Interviewer: The target is a BolA protein from Pseudomonadota: MNKHLDTKNKIEQILLTWGATKVTVTDNSHLHVGHEGAKSGGGHFAVWVQSPEFNGLSRIKSHRLVYQQLNQLFTSGAIHALEVDATS

The starting antibody Fv is: VH: QVQLVQSGAEVKKPGASVKVSCKASGYTFADSYINWMRQAPGQGLEWMGWIDPEDGETTYADKFQGRVTFTLDTSISTAYMELSRLRSDDTAVYYCARLNLKILSTNYAKWGQGTLVTVSS VL: DVVMTQSPLSLPVTLGQPASISCRSSQSLQEGNGMTWFHWYLQKPGQSPQLLIFLVSRRGHGVPDRFSGSGSGTDFTLKISRVEAEDVGVYYCMQDQEDPYTFGQGTKLEIK

The two are predicted to dock like this:
């Protein structure tokens, strides 16, 4: 099982446990081969996440809620870059 | 690589308006907010607000509310800042910047080169 | 508005020596309620600001490891372990957690 698949699964589990109603995670690391982040071993992911927690929030604040849940994966280096699409 | 290229320097008289352009490249334009800042000669930085290229939503700092307008031309990945009823104390370098990313990475922030706007009679 | 107050405003440093810059916010940017959206920028002479540190302690792309950031709550610090000539410029702390986004007054670092 490759490292990015494990990270992808962790992202899904963390967000669902937090209370997202739907989560789709895409591993886009192959689109960034040769970038400095790829050399460090961290992945580039896109996440589409649906949650009522986003209701009434600006896009900035909604995206920041997602980053907050995944902070440990950024700190560990498992995520190099994360794109977010947050929908209520 | 991410680039923000701004329009050239402008000289304006008090009471006029100025429109500064900011052309983005090297990323998907809708994926990041465009923020505008200014810096008077020898002074610090001041935030003016942002626009979201995804849907055109704007926020203006209270100081500029009513005098500043942010607009977009998404077909050319360009943001515009227009400041009206110029005064001499609006003389500053105006910056656009890609901040508050929808993508969190070590490229969190990228600033344009700045546009000097001089307001003098 | 969150007022960001830097200290010192002028920082003459001998080449090769360490440097430290403080920034205090007028209200807590408390880490325990989420990420702390606090950043450091360097504006070199004649240039636009460039990111040094984001989210308190994370180095921006290409930033040398002699730069480090720390802090929580209202008190934040930028450290340079060994000042080099290319480090000359004005350092700004910045928060984009609360509207309006605000910058510190700047700290001018120069070689004495």
């Amino acid at each position: 099982m490759n490292k990015h698949l494990d990270t992808k699964n962790k992202i899904e589990q963390i967000l669902l446990t937090w209370g997202a109603t739907k989560v789709t995670v895409t591993d886009n690391s192959h689109l960034h081969v040769g970038h400095e982040g790829a050399k460090s071993g961290g992945g580039h992911f896109a996440v589409w996440v649906q949650s009522p927690e986003f209701n009434g929030l600006s896009r900035i604040k909604s995206h920041r809620l997602v980053y907050q849940q995944l902070n440990q994966l950024f700190t560990s280096g498992a995520i190099h870059a994360l794109e977010v699409d947050a929908t209520s | 690589q991410v680039q923000l290229v701004q329009s050239g320097a402008e000289v304006k008289k008090p009471g006029a308006s100025v429109k500064v352009s900011c052309k983005a490249s090297g990323y998907t334009f809708a994926d990041s907010y465009i923020n505008w800042m200014r810096q008077a000669p020898g002074q610090g930085l001041e935030w003016m607000g942002w626009i979201d290229p995804e849907d055109g939503e704007t926020t203006y700092a209270d100081k500029f509310q009513g005098r500043v307008t942010f607009t977009l031309d998404t077909s050319i990945s360009t943001a515009y800042m227009e400041l009206s009823r110029l005064r001499s104390d609006d003389t500053a370098v105006y910056y656009c910047a890609r901040l508050n990313l929808k993508i969190l990475s070590t490229n969190y922030a990228k600033w344009g080169q700045g546009t000097l706007v001089t307001v003098s009679s | 508005d969150v007022v960001m107050t830097q200290s010192p405003l002028s920082l003459p440093v001998t080449l090769g020596q360490p440097a430290s810059i403080s920034c205090r916010s007028s209200q807590s940017l408390q880490e325990g309620n989420g990420m702390t959206w606090f950043h450091w920028y360097l504006q070199k002479p004649g240039q636009s600001p460039q990111l040094l540190i984001f989210l308190v302690s994370r180095r921006g792309h290409g930033v040398p490891d002699r730069f480090s950031g720390s802090g929580s709550g209202t008190d934040f610090t930028l450290k340079i372990s060994r000042v080099e000539a290319e480090d000359v410029g004005v350092y700004y702390c910045m928060q984009d957690q609360e509207d309006p986004y605000t910058f510190g007054q700047g700290t001018k670092l120069e070689i004495k």

Where do they meet?

Designer: Mainly along the target's helical residues R59 to F74 and its strand A81 to D85. Binder residues carry H: or L: for heavy or light chain, numbered sequentially along each; target residues have no prefix. CDR-H3 pairs with the strand, acidic CDR-H2 residues surround R59, and the light chain covers R64, Y67 and N71. All structures and binding changes here are computed predictions, not measurements.

Interviewer: The first step is T to P at position H:106, in CDR-H3, where threonine makes no lasting contact. Does it do anything to binding?

Designer: Yes, it strengthens predicted binding and becomes the baseline. Proline rests against H80, and H:L101 gains contact with R59 and H63, although H:D55 loses its salt bridge to R59. Proline's rigidity may hold the loop in a favorable shape.

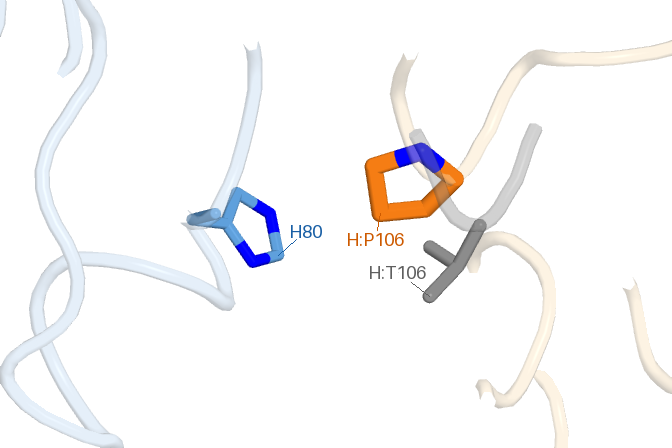
T to P at position H:106 beside H80, with the old side chain gray, the new one orange and target residues blue. In every panel, a dashed line is a polar contact in that particular model; the description keeps to bonds found in a majority of the models.

Interviewer: Which way does binding move with T to I at position L:36, a CDR-L1 residue without steady target contact?

Designer: Nowhere; the prediction stays flat and the baseline stands. Isoleucine doesn't engage the target either, which probably explains it.

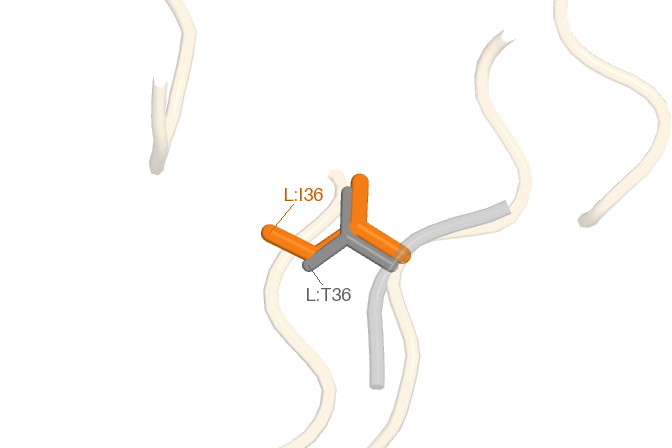
T to I at position L:36, with no target residue close enough to show.

Interviewer: Framework residue L:G60 just grazes E36. Does G to N at position L:60 compromise binding?

Designer: No, it is predicted to match the baseline, and isn't kept. Asparagine finds no steady partner. Elsewhere, H:Y33 gains contact with R59 while H:K102 lets go of H63 and V84, shifts that may cancel out.

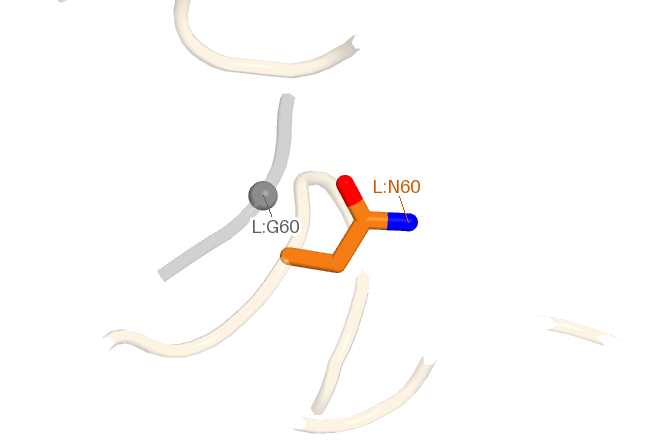
G to N at position L:60, with no target residue nearby.

Interviewer: Take I to P at position H:103 with M to R at position L:35. The isoleucine touches E83; the methionine, in CDR-L1, lies against Y67, Q68 and N71. Is this variant worse?

Designer: Yes, far worse in the prediction, with no reliable placement on the target to read contacts from. Proline might distort CDR-H3, or arginine might disrupt packing; this step can't separate them.

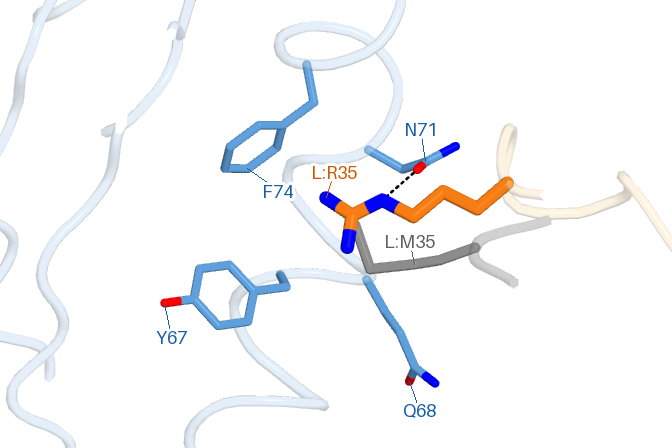
M to R at position L:35, with Y67, Q68, N71 and F74.

Interviewer: Would I regret ordering M to R at position L:35 alone, replacing that same methionine?

Designer: Probably; predicted binding gets far worse, again without a dependable pose. Arginine is therefore enough to do the damage, perhaps because its bulky, charged tip fits poorly beside Y67. The effect of proline at H:103 remains unknown.

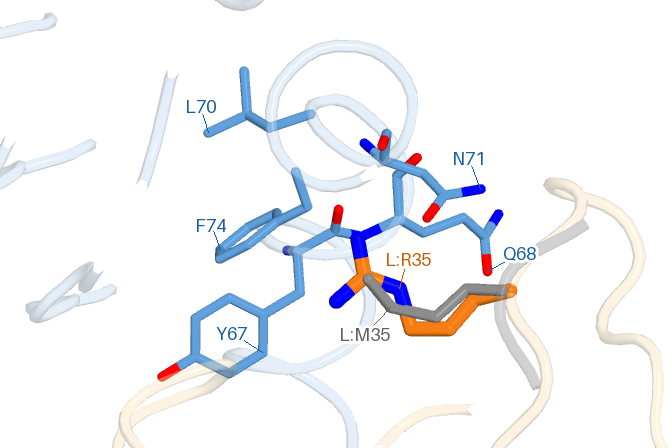
M to R at position L:35, overlaid on the earlier design's pose, with Y67, Q68, L70, N71 and F74.

Interviewer: Next door, glycine only brushes N71. Does G to Y at position L:34 affect binding at all?

Designer: Not really, it's predicted to be neutral, so glycine stays. Tyrosine leans on Q68, suggesting there is room for a ring but little to gain from it.

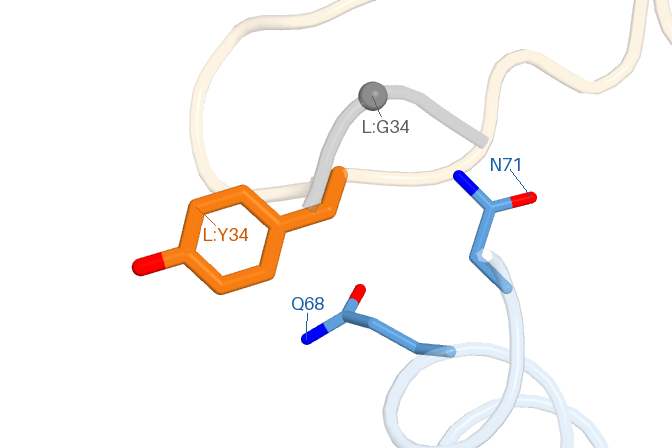
G to Y at position L:34, with Q68 and N71.

Interviewer: In CDR-H3, H:L101 nestles against R59, I60 and H63, and its backbone hydrogen-bonds to H63 and Y67. Where does binding go with L to Q at position H:101?

Designer: Sharply downward, as modelled. Glutamine retains only the I60 contact and the backbone bond to Y67, and neighboring H:K102 loses its salt bridge to D85. A polar amide probably cannot replace leucine's hydrophobic fit.

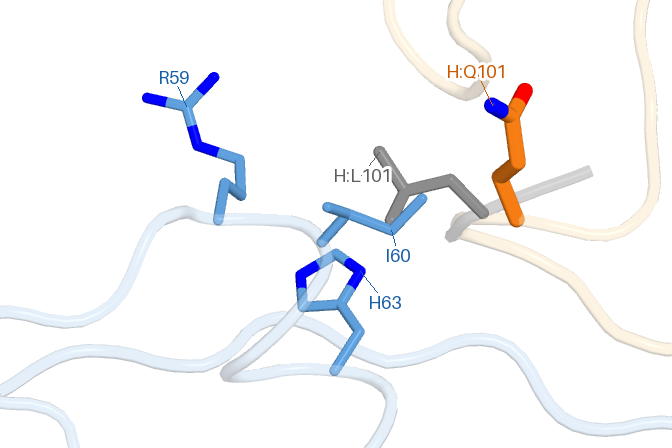
L to Q at position H:101, with R59, I60 and H63.

Interviewer: In CDR-H2, H:E54 lies against R59 and forms a salt bridge with it. Does E to Y at position H:54 compromise binding?

Designer: No, it's a predicted improvement and joins the baseline. Tyrosine still contacts R59, though the salt bridge goes, as does the one between H:K102 and D85. An aromatic face suits arginine's flat guanidinium group, and with H:D52 already pairing with that charge, another acid may be less useful.

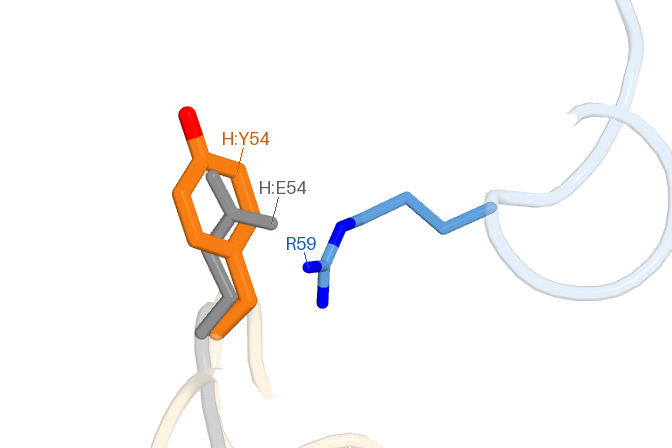
E to Y at position H:54, beside R59.

Interviewer: L:M35 now sits against Y67, N71 and F74. Is M to K at position L:35 worse than the baseline?

Designer: Yes, predicted binding is far worse. Lysine touches F74 and hydrogen-bonds to N71 but leaves Y67, while H:Y108 loses its bond to R64. As with arginine, charge seems unwelcome on this partly aromatic patch.

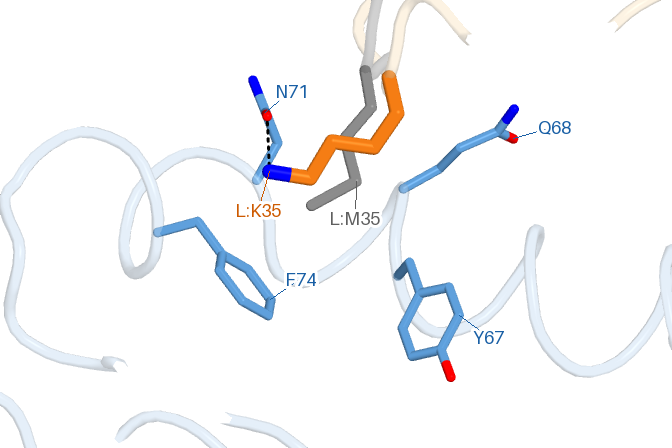
M to K at position L:35, with Y67, Q68, N71 and F74.

Interviewer: Would I regret ordering D to E at position H:52 with H to K at position L:61? The aspartate packs and pairs with R59; the framework histidine skims E36.

Designer: Not really; computed binding is about unchanged, and neither is kept. Glutamate preserves the salt bridge, probably the important feature, and lysine is just as marginal at E36.

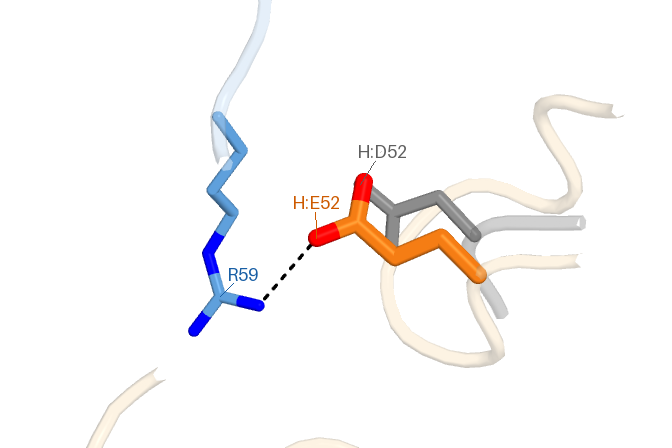
D to E at position H:52, beside R59.

Interviewer: Consider L to I at position H:101 with W to Y at position L:37. Leucine contacts R59, I60 and H63; the framework tryptophan covers R64 and Y67. Does the pair alter binding?

Designer: Yes, it weakens it in the prediction. Isoleucine keeps R59 and I60 but meets H63 only through its backbone, while tyrosine keeps R64 and loses Y67. Both seem to fit less fully despite their similar chemistry, so either could be responsible.

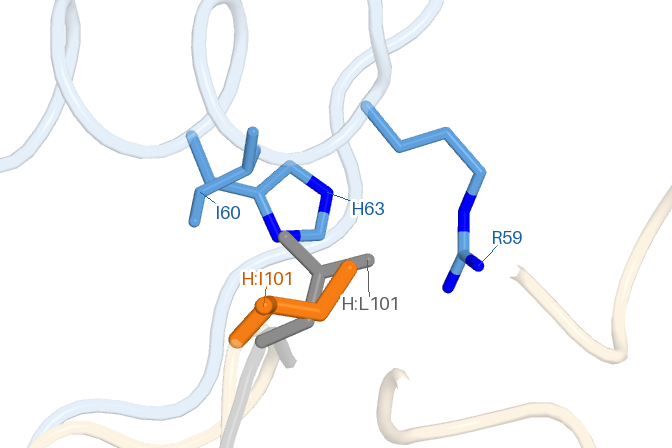
L to I at position H:101, with R59, I60 and H63.

Interviewer: Which direction does binding take with M to E at position L:35 plus R to F at position L:58? Methionine touches Y67, N71 and F74; the CDR-L2 arginine hydrogen-bonds to F74's backbone.

Designer: Steeply downward, by prediction. Glutamate holds Y67 and N71 but loses F74, while phenylalanine trades the hydrogen bond for packing against F74 and T75. That fits L:35 disfavoring either charge, though the L:58 change may contribute.

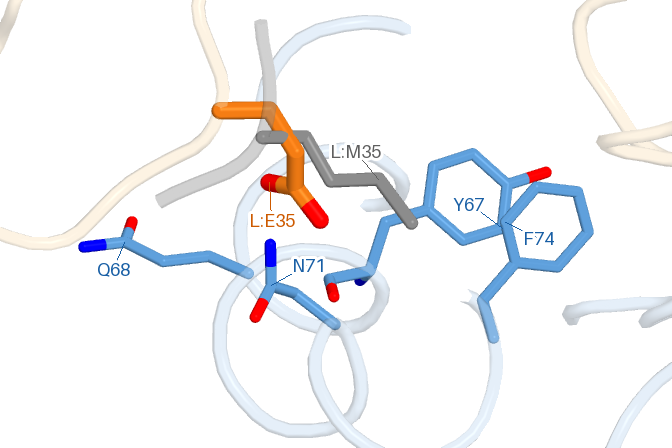
M to E at position L:35, with Y67, Q68, N71 and F74.

Interviewer: Does T to I at position L:36 with H to A at position L:61 compromise binding? Threonine has no steady partner, and histidine hardly reaches E36.

Designer: No, predicted binding improves, and both enter the baseline. Isoleucine stays off the target and alanine only grazes E36. H:I103 gains a backbone bond to Y67, but the changed residues' contacts don't explain the result. L:I36 alone is neutral on an earlier baseline, yet alanine is never isolated, so credit stays with the pair.

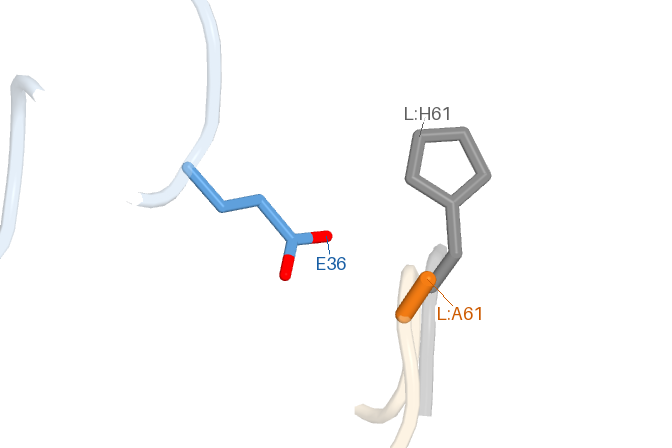
H to A at position L:61, near E36.

Interviewer: Is a variant with A to Y at position H:30 and W to L at position H:50 worse? Alanine's backbone, in CDR-H1, bonds to R59, and the CDR-H2 tryptophan rests on I60.

Designer: Yes, it is predicted to be worse. Tyrosine preserves the backbone bond, but leucine loses I60, and H:Y33 drops its bond to R64. Uncovering I60 is a plausible cause, though the changes aren't separated.

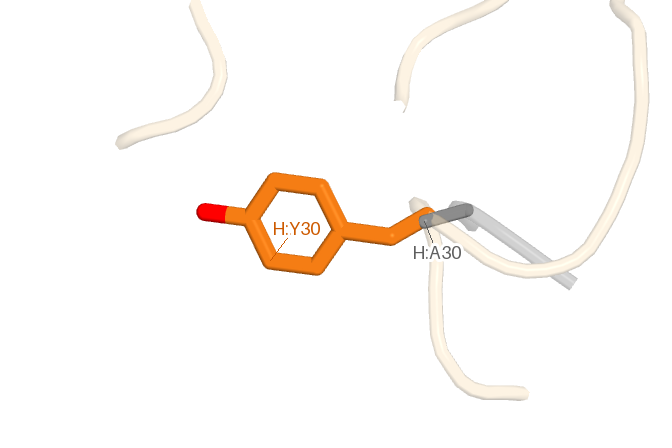
A to Y at position H:30, with no target residue close enough to show.

Interviewer: Would I regret ordering W to E at position L:37, replacing the ring against R64 and Y67?

Designer: Probably; expected binding gets far worse. Glutamate adds a salt bridge to R64 but abandons Y67, and several heavy-chain contacts disappear. The charge pair apparently cannot make up for tryptophan's broad surface.

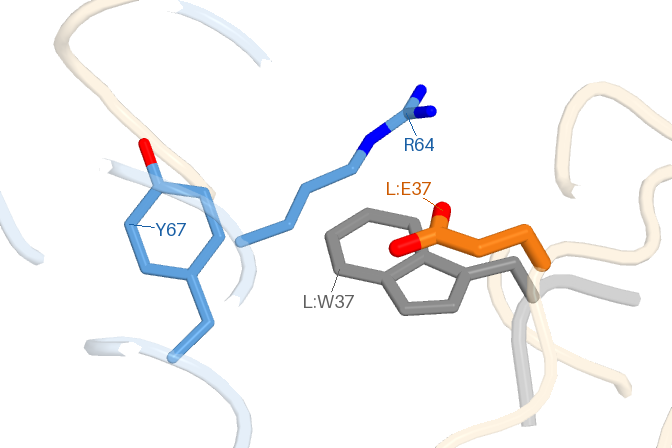
W to E at position L:37, with R64 and Y67.

Interviewer: Does I to N at position H:103 with G to T at position L:60 do anything? Isoleucine touches E83 and bonds through its backbone to Y67; glycine brushes E36.

Designer: Yes, it greatly weakens predicted binding. Asparagine keeps both contacts and threonine has no steady one, but H:W50 loses I60 and H:L101 loses H63. Since L:60 tolerates asparagine, I suspect the added polarity at H:103, though this step doesn't establish that.

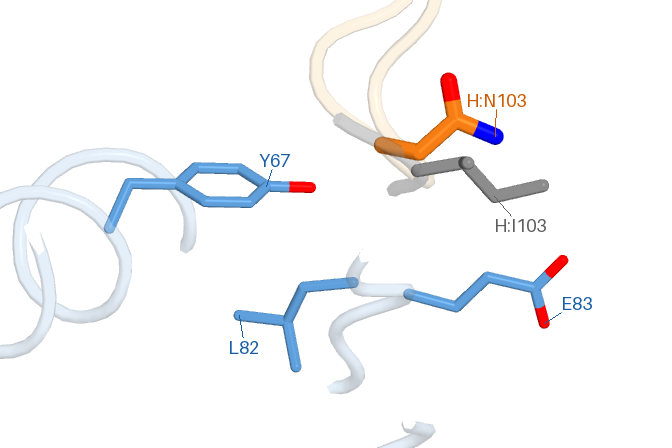
I to N at position H:103, with Y67, L82 and E83.

Interviewer: Which design comes out best overall?

Designer: The one carrying T to P at position H:106, E to Y at position H:54, T to I at position L:36 and H to A at position L:61. It is predicted to bind far better than the start, with a confidently modelled interface.

Its sequence is: VH: QVQLVQSGAEVKKPGASVKVSCKASGYTFADSYINWMRQAPGQGLEWMGWIDPYDGETTYADKFQGRVTFTLDTSISTAYMELSRLRSDDTAVYYCARLNLKILSPNYAKWGQGTLVTVSS VL: DVVMTQSPLSLPVTLGQPASISCRSSQSLQEGNGMIWFHWYLQKPGQSPQLLIFLVSRRGAGVPDRFSGSGSGTDFTLKISRVEAEDVGVYYCMQDQEDPYTFGQGTKLEIK

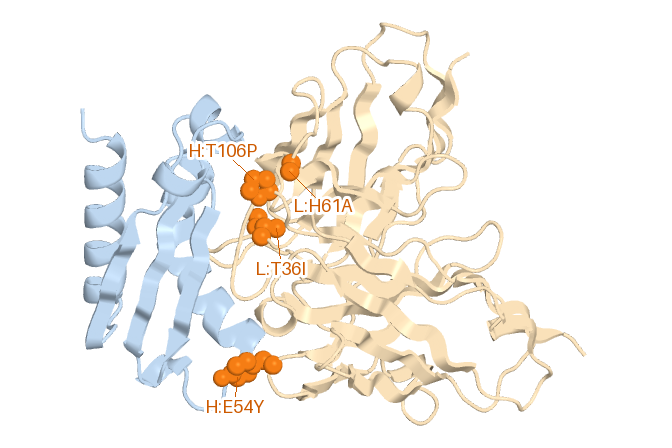
The final complex, with the target pale blue, the binder pale orange and side chains that differ from the start as orange spheres.

Interviewer: What does this target want from a binder?

Designer: The predictions favor a largely hydrophobic CDR-H3: leucine at H:101 against R59, I60 and H63, probably isoleucine at H:103, leucine at H:104 against Y67 and F74, and proline at H:106 beside H80. The backbones of H:K102 and H:L104 pair with V84 and L82.

Around R59, they favor an acid at H:52 and an aromatic ring at H:54, with H:W50 likely useful over I60. On the light chain, they favor uncharged methionine at L:35 and broad tryptophan at L:37 against Y67, while L:D96 supplies a salt bridge to R64.

They argue against charge at L:35, an acid at L:37 and a polar amide at H:101. At L:35 and L:37, even a new hydrogen bond or salt bridge is not predicted to repay the lost packing.